# Nanobody swaps against a PAAR motif protein

The starting design is a 120-residue nanobody that sits against loops of its target, a PAAR motif protein.

Starting design: EVQLVESGGGVVQPGRSLRLSCAASGFTSSNYIDHWVRQAPGKGLEWIGWITSKGTTLYNPSLKSLVTISRDDSTNTLYLQMNSLRAEDTAIYYCARNDTEYYYGFLAYWGKGTLVTVSS

Target: MSFIVREGDLTTTGGFVLAASASEVIERRRVARMGDPVWCPACKEIGFIAQGNPTYIDELVAVATQGHEVQCGCEPGSNTLTTSQEHVRADMDATIAIPEELANTARQHAGHLARSMKDGSFTPDVLRPLT

Modelled complex:
Amino acid sequence: MSFIVREGDLTTTGGFVLAASASEVIERRRVARMGDPVWCPACKEIGFIAQGNPTYIDELVAVATQGHEVQCGCEPGSNTLTTSQEHVRADMDATIAIPEELANTARQHAGHLARSMKDGSFTPDVLRPLT
Amino acid sequence: EVQLVESGGGVVQPGRSLRLSCAASGFTSSNYIDHWVRQAPGKGLEWIGWITSKGTTLYNPSLKSLVTISRDDSTNTLYLQMNSLRAEDTAIYYCARNDTEYYYGFLAYWGKGTLVTVSS
Repeated sequence: MSFIVREGDLTTTGGFVLAASASEVIERRRVARMGDPVWCPACKEIGFIAQGNPTYIDELVAVATQGHEVQCGCEPGSNTLTTSQEHVRADMDATIAIPEELANTARQHAGHLARSMKDGSFTPDVLRPLT
Repeated sequence: EVQLVESGGGVVQPGRSLRLSCAASGFTSSNYIDHWVRQAPGKGLEWIGWITSKGTTLYNPSLKSLVTISRDDSTNTLYLQMNSLRAEDTAIYYCARNDTEYYYGFLAYWGKGTLVTVSS
């Protein structure tokens, strides 16, 4: 499936996209891209989106679509993204792996988020009370 | 008027190589990504790879060893080099462009395609 993944979308291990970095917003949620942080309750780590669709890009980074992998502490290939919207999709199914340089940046970002969540300076938007 | 025009398609024997061209004209953006895409008879679209305006390439992992994408900035021409062609490489081949200065996301501009037939 080529449907676009957004902030707060669920994963197959019971986690969700913690924060999304694209400039595009679909139905009030920011589009997720390769490298965006993902909570994984199965391994209790903050991972990152490790694949993207190269036919749908945002500021030169491929966005994530349904079924793309998350890299976390779980076995490779066991954690994948699901989507909460069925209106916007890429032109075709396509998958690239995250470049190593972006993966290194993503690991650093995940570490910062883990510390920020522990000290209360970061709360994911999808966990905030509605007003 | 913006245009992408593919050329170089035709009938080739299995095992041979072929280079396709895509001439771009009328574009004013300096930040873009050019793609090659193909569609075999009765199949969906298959992404081959891209080249950015800075020259960085990326390929579909299943085709990586068989294809090379390049660009000649002096002629505004995109190329697809295909090697060791097989019957399953028979398809209409398209070039397409993401114009990232005005739109994000989808492939906004497409050529009409060029047919490649690989037959023994």

Nothing here is measured: every structure and outcome comes from a computational prediction. Numbering runs sequentially along each chain, with no antibody scheme.

In the binder's framework, Val37 and Leu45 meet target Met92, while Trp47 covers target Pro54, Thr55 and Ile96. CDR1 and CDR2 add nonpolar contacts, and CDR3 hydrogen-bonds through its backbone to target Ile57 and Asp91. This design is the first incumbent, the best so far.

## Trial 1: p.Thr100Met/p.Gly105Tyr

In CDR3, Thr100 has no lasting contact, while Gly105 pairs backbones with target Ile57. Swap in methionine and tyrosine and predicted binding ends up weaker. No reliable pose emerges. Tyrosine may crowd the paired backbones, but neither swap is isolated.

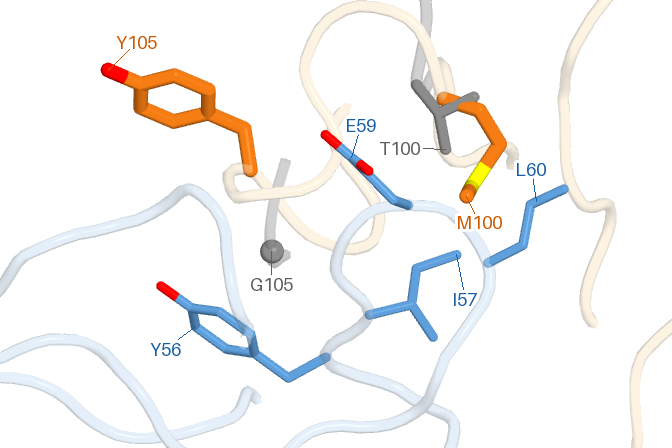
Swaps p.Thr100Met/p.Gly105Tyr overlaid on the incumbent's pose, with old side chains gray, new ones orange and target Tyr56, Ile57, Glu59 and Leu60 blue. Throughout, dashed lines are the polar contacts of just the one model drawn; some don't hold up in repeat predictions, and the text doesn't count them.

## Trial 2: p.Leu58Ile/p.Leu107Gln

CDR2 Leu58 rests on target Ile96, and the backbone of CDR3 Leu107 bonds to target Asp91. Against the incumbent, this variant ranks far lower for predicted binding. Its placement is uncertain; altered branching at 58 or added polarity at 107 could be responsible.

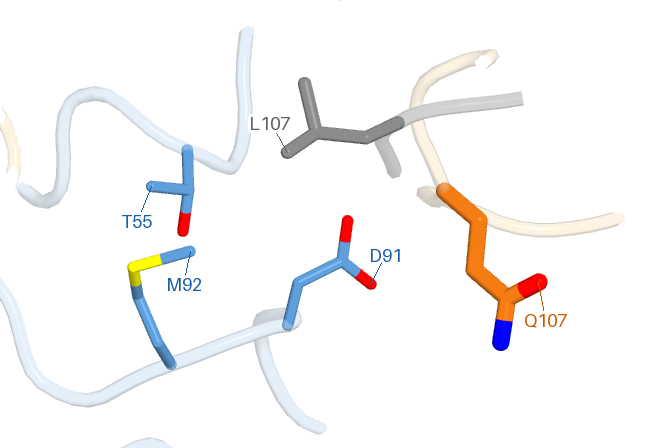
Swap p.Leu107Gln beside target Thr55, Asp91 and Met92.

## Trial 3: p.His35Phe/p.Gly105Ser

CDR1 His35 grazes target Pro54 and Thr55, and Gly105 holds the backbone of target Ile57. The variant is expected to bind far less tightly than the incumbent. It cannot be placed reliably, perhaps because one or both sites lack room.

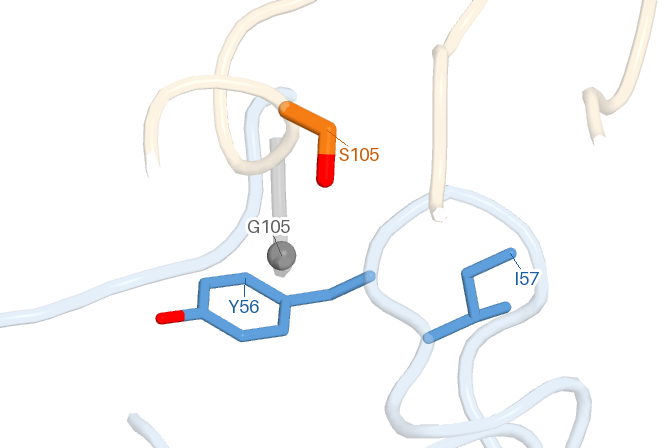
Swap p.Gly105Ser overlaid on the incumbent's pose, near target Tyr56 and Ile57.

## Trial 4: p.Ile33Gln

CDR1 Ile33 lies against target Ile57 and Leu60. In the prediction, the glutamine mutant looks like a step backward. The pose is unresolved, but a polar amide plausibly suits these aliphatic neighbours less well than isoleucine.

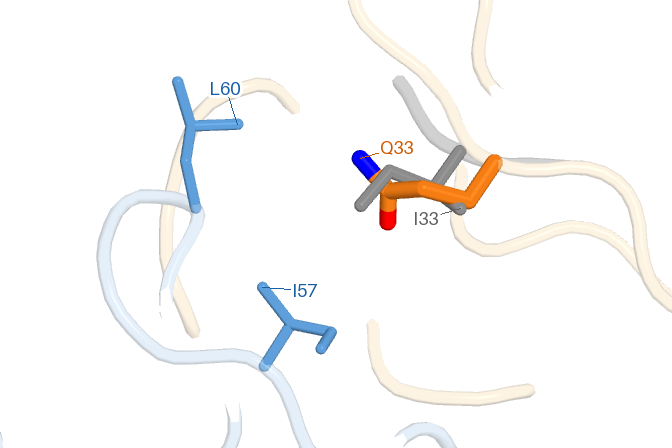
Swap p.Ile33Gln beside target Ile57 and Leu60.

## Trial 5: p.Tyr104Pro

CDR3 Tyr104 brushes target Ser23, Glu24, Ile57 and Asp58. Swap in proline and predicted binding ends up about level with the incumbent, which stays. Proline only skims target Ile57, suggesting that the ring's light contacts contribute little in this design.

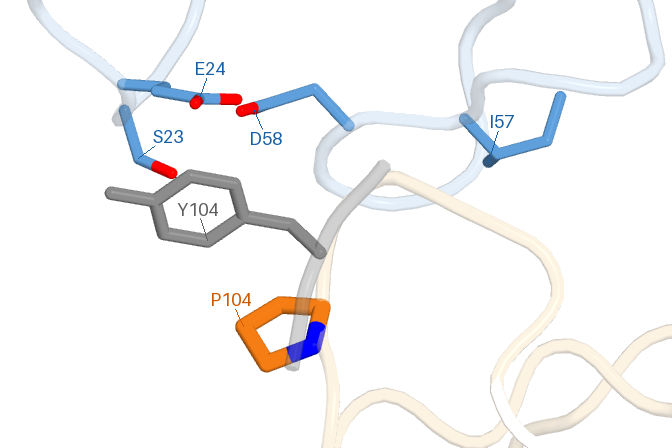
Swap p.Tyr104Pro with target Ser23, Glu24, Ile57 and Asp58.

## Trial 6: p.Leu58Gln

Binder Leu58 makes a nonpolar contact with target Ile96. Benchmarked against the incumbent, the glutamine variant ranks higher for predicted binding and is carried forward.

Gln58 keeps that contact, binder Trp50 now also reaches target Ile96, and binder Thr100 meets target Leu60. Glutamine's methylenes probably preserve the packing while its amide suits a partly exposed edge.

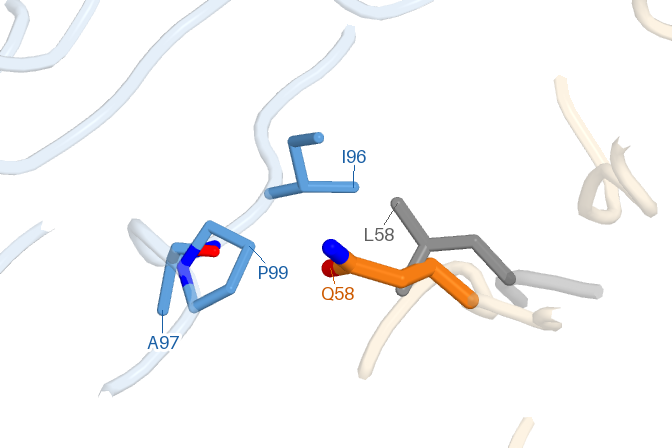
Swap p.Leu58Gln beside target Ile96, Ala97 and Pro99.

## Trial 7: p.Gln58Phe

The newly adopted Gln58 leans on target Ile96. With phenylalanine there, the binder is predicted to hold far less tightly than the incumbent. No dependable pose results; the rigid ring may be too bulky for this edge.

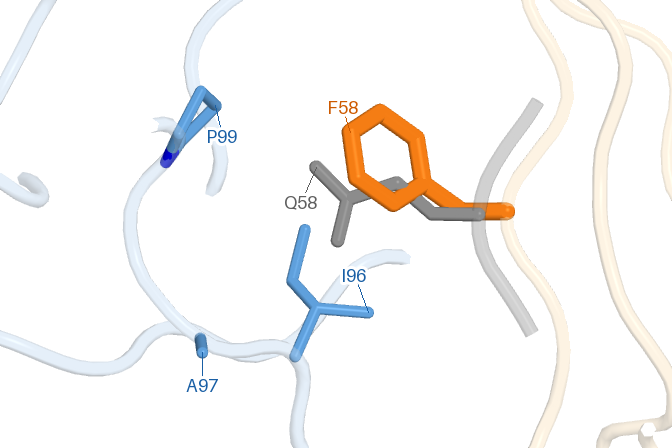
Swap p.Gln58Phe beside target Ile96, Ala97 and Pro99.

## Trial 8: p.Ile33Glu/p.Tyr103His/p.Phe106Gly

Binder Ile33 now only grazes target Ile57 and Leu60. In CDR3, Tyr103 has no stable partner and Phe106 brushes target Thr55, Tyr56 and Asp91. As modelled, the triple mutant looks like an improvement, and it becomes the incumbent.

His103 lies against target Glu59, with a backbone pairing and further hydrogen bonding. Glu33 makes no lasting contact, and Gly106 keeps the light ones. Binder His35 settles onto target Pro54 and Thr55, and binder Tyr104 onto target Glu24, while binder Thr100 leaves target Leu60. The new bonds and a more flexible loop may outweigh a cost at 33, though the swaps cannot be credited separately.

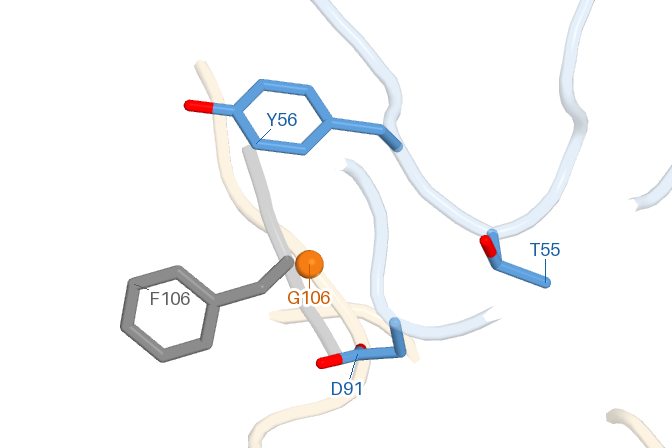
Swap p.Phe106Gly with target Thr55, Tyr56 and Asp91.

## Trial 9: p.Trp50Val/p.Gln58Ile/p.Gly105Met

CDR2 Trp50 spans target Pro54, Ile57 and Ile96. Binder Gln58 touches target Ile96 and now bonds to the backbone of target Ala97; Gly105 pairs with target Ile57. Swap all three and predicted binding ends up far weaker. The pose is uncertain, but losing a broad ring, an amide and glycine's flexibility could disturb several anchors together.

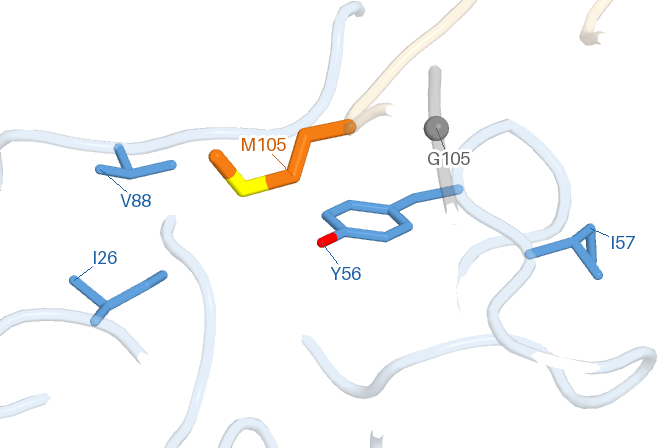
Swap p.Gly105Met among target Ile26, Tyr56, Ile57 and Val88.

## Trial 10: p.His103Arg/p.Gly105Met/p.Gly106Asn

Binder His103 and Gly105 bond to target Glu59 and Ile57 respectively, while Gly106 skims target Thr55, Tyr56 and Asp91. Against the incumbent, this variant ranks far lower for computed binding.

Arg103 merely brushes target Ser23. Met105 and Asn106 contact target Tyr56, with Asn106 also reaching target Ala90 and Asp91. Both backbone pairings vanish, and the added packing apparently cannot replace them.

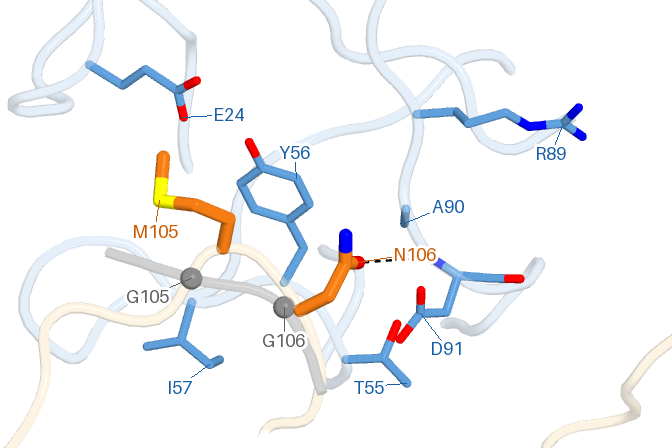
Swaps p.Gly105Met/p.Gly106Asn near target Tyr56, Ile57, Ala90 and Asp91.

## Trial 11: p.Trp50Ser

Binder Trp50 covers target Pro54, Ile57 and Ile96. The serine variant is expected to bind much less tightly than the incumbent. Ser50 holds no lasting contact, binder His35 leaves target Thr55, and binder Gln58 loses its bond to target Ala97. Serine is probably too small and polar for this hydrophobic patch.

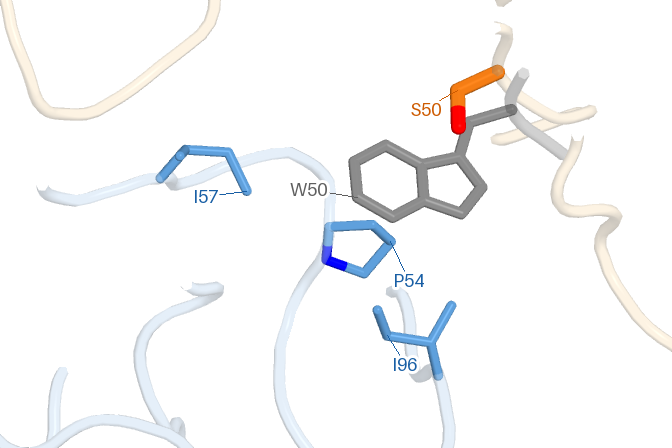
Swap p.Trp50Ser facing target Pro54, Ile57 and Ile96.

## Trial 12: p.Thr52Asn/p.Gln58Leu/p.His103Gly

In CDR2, Thr52 has no regular partner and Gln58 engages target Ile96 and Ala97; CDR3 His103 holds target Glu59. In the prediction, this mutant looks like a large step backward. No trustworthy pose forms. Removing hydrogen-bonding side chains at 58 and 103 is one possible cause.

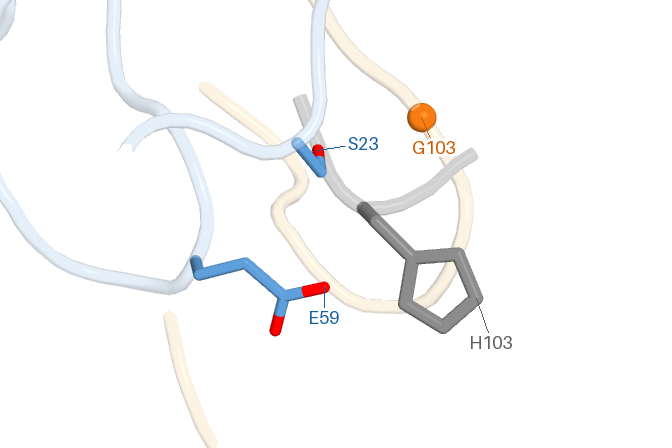
Swap p.His103Gly overlaid on the incumbent's pose, near target Ser23 and Glu59.

## Trial 13: p.Tyr104Glu

Binder Tyr104 now rests against target Glu24, Tyr56 and Asp58. Swap in glutamate and the nanobody ends up a weaker predicted binder.

Glu104 only grazes target Ser23, Ile57 and Glu59. Binder Thr100 regains target Leu60, but binder Trp50 leaves target Ile57, and CDR3 His103 and Leu107 lose their backbone bonds. Repulsion from the acidic target surface may displace the loop, a penalty the earlier, uncharged proline would avoid.

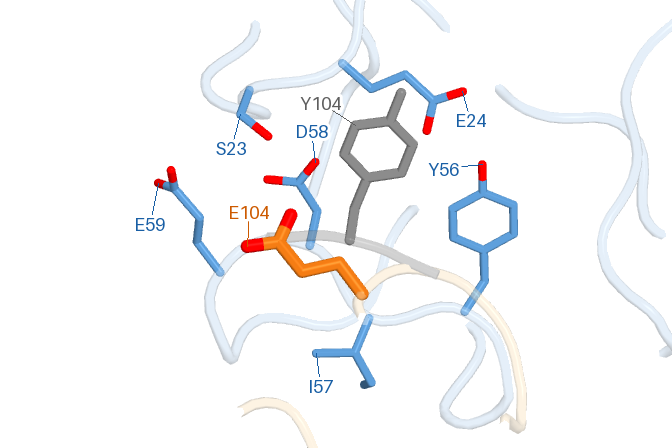
Swap p.Tyr104Glu near target Glu24, Tyr56, Asp58 and Glu59.

## Trial 14: p.His35Tyr/p.Trp50Ile/p.Tyr104Trp

Binder His35 and Trp50 together cover target Pro54, Thr55, Ile57 and Ile96, while binder Tyr104 meets target Glu24, Tyr56 and Asp58. Compared with the incumbent, the variant ranks far lower for predicted binding. Without a reliable pose, contacts cannot say which change in shape matters.

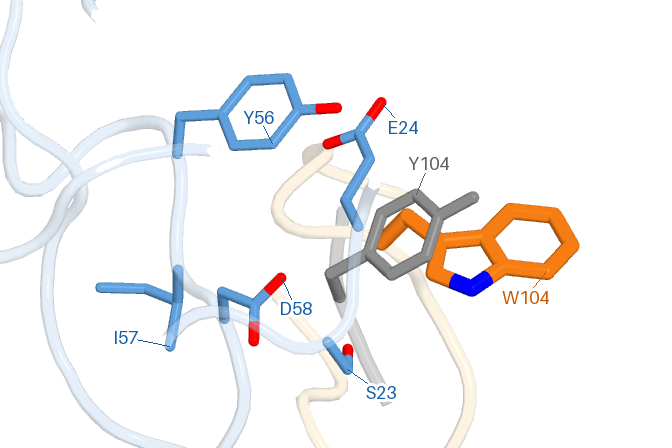
Swap p.Tyr104Trp overlaid on the incumbent's pose, near target Glu24, Tyr56 and Asp58.

## Trial 15: p.Glu33Ile/p.Trp50Met

Binder Glu33 lacks a stable contact, and Trp50 lies across target Pro54, Ile57 and Ile96. The variant is predicted to bind far more tightly than the incumbent, and replaces it.

The restored Ile33 meets target Leu60, binder Met50 retains target Pro54 and Ile96, and CDR3 Asn98 picks up target Ile57. Lost are binder His35's contact with target Thr55, Tyr104's with target Tyr56 and Leu107's bond to target Asp91. Isoleucine removes a negative charge near an acidic loop, and flexible methionine may fit more easily than tryptophan; either or both could explain the gain.

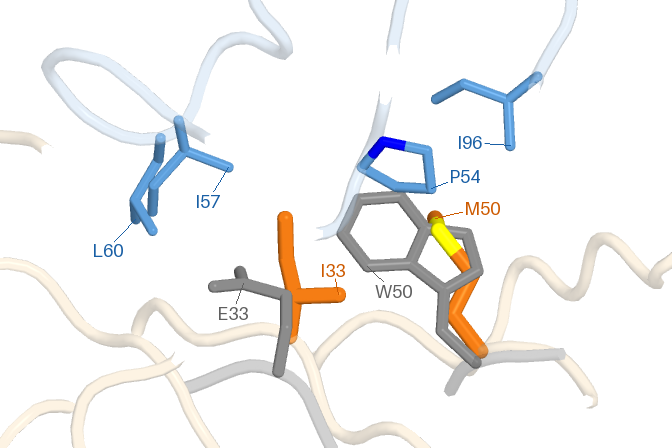
Swaps p.Glu33Ile/p.Trp50Met with target Pro54, Ile57, Leu60 and Ile96.

## Trial 16: p.Gly106Leu

Binder Gly106 lightly touches target Thr55 and Tyr56. As computed, the leucine mutant looks like a step backward. Leu106 presses against target Tyr56, Ala90 and Asp91, but binder His103 loses a hydrogen bond to target Glu59. Bulk here may shift the loop at a cost greater than the packing repays.

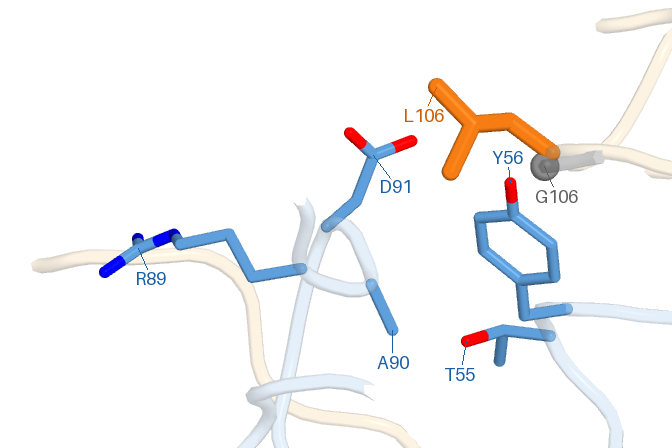
Swap p.Gly106Leu near target Tyr56, Ala90 and Asp91.

## Trial 17: p.His103Lys

Binder His103 engages target Glu59 through packing and hydrogen bonds. Swap in lysine and predicted binding ends up much like the incumbent's, so histidine stays. Lys103 keeps only the backbone pairing, suggesting that this matters more than the ring's contacts.

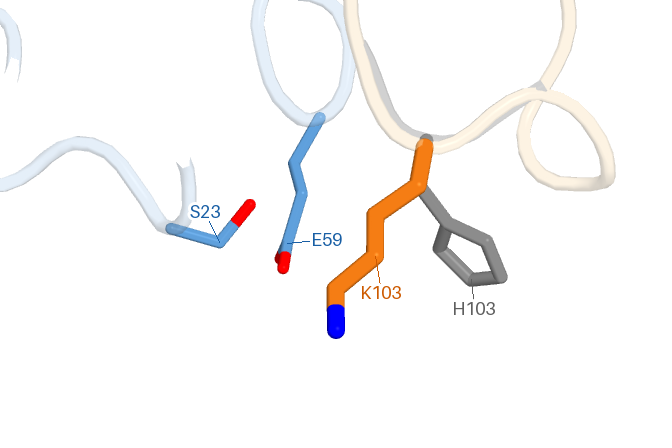
Swap p.His103Lys beside target Ser23 and Glu59.

## Trial 18: p.Tyr32Phe/p.His103Val/p.Gly105Lys

CDR1 Tyr32 grazes target Leu60, while CDR3 His103 and Gly105 pair with target Glu59 and Ile57. Against the incumbent, the variant ranks lower for predicted binding.

Lys105 keeps the backbone pairing, lies along target Tyr56 to Asp58, bonds to target Ser23 and forms a salt bridge with target Asp58. Binder Ile33, His35 and Leu107 also regain contacts. However, binder Phe32 and Val103 are disengaged, and Tyr104 leaves target Glu24 and Asp58. These losses may outweigh the gains.

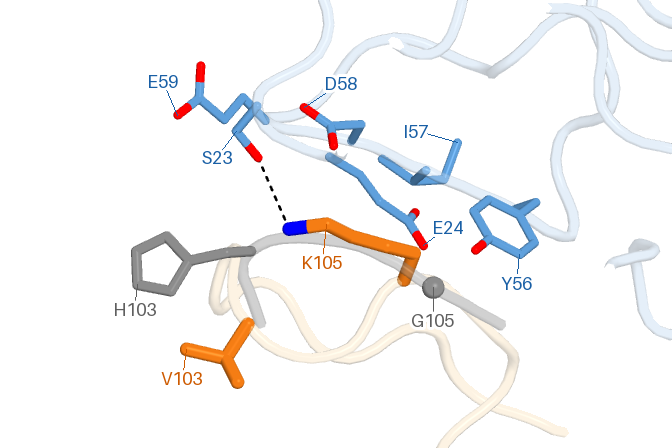
Swaps p.His103Val/p.Gly105Lys near target Ser23, Glu24, Ile57, Asp58 and Glu59.

## The best design and what the target wants

The best design comes from trial 15: EVQLVESGGGVVQPGRSLRLSCAASGFTSSNYIDHWVRQAPGKGLEWIGMITSKGTTQYNPSLKSLVTISRDDSTNTLYLQMNSLRAEDTAIYYCARNDTEYHYGGLAYWGKGTLVTVSS

It carries p.Trp50Met/p.Leu58Gln/p.Tyr103His/p.Phe106Gly and ranks far above the start for predicted binding, with a confidently modelled interface.

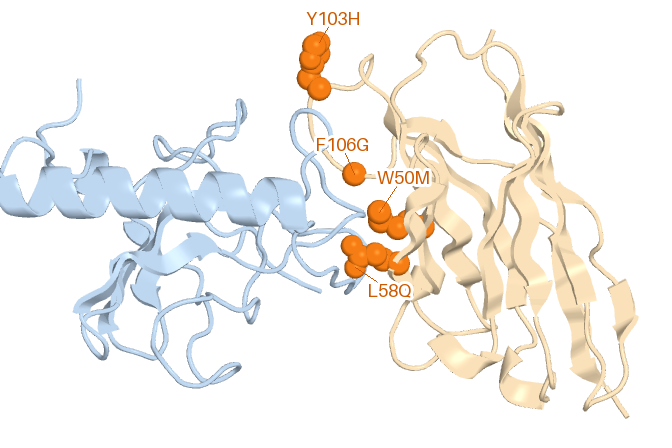
The whole complex, with the target pale blue, the binder pale orange and side chains that differ from the start as orange spheres.

The predictions favor a nonpolar face over target Pro54, Met92 and Ile96, supplied by binder Met50 and the unvaried framework residues Val37, Leu45 and Trp47. They favor aliphatic isoleucine at binder 33, beside target Leu60, and glutamine at binder 58, which both touches target Ile96 and bonds to the backbone of target Ala97.

In CDR3, they favor backbone pairing from 103 and 105 to target Glu59 and Ile57. Histidine or lysine serves at 103, uncharged tyrosine suits 104, and glycine fares best at 105 and 106, although 105 is never changed alone.

They disfavor a small polar residue at binder 50, phenylalanine at 58, negative charge at 104 and bulk at 106. Added side-chain contacts do not appear to pay when they loosen CDR3's hold on target Glu59.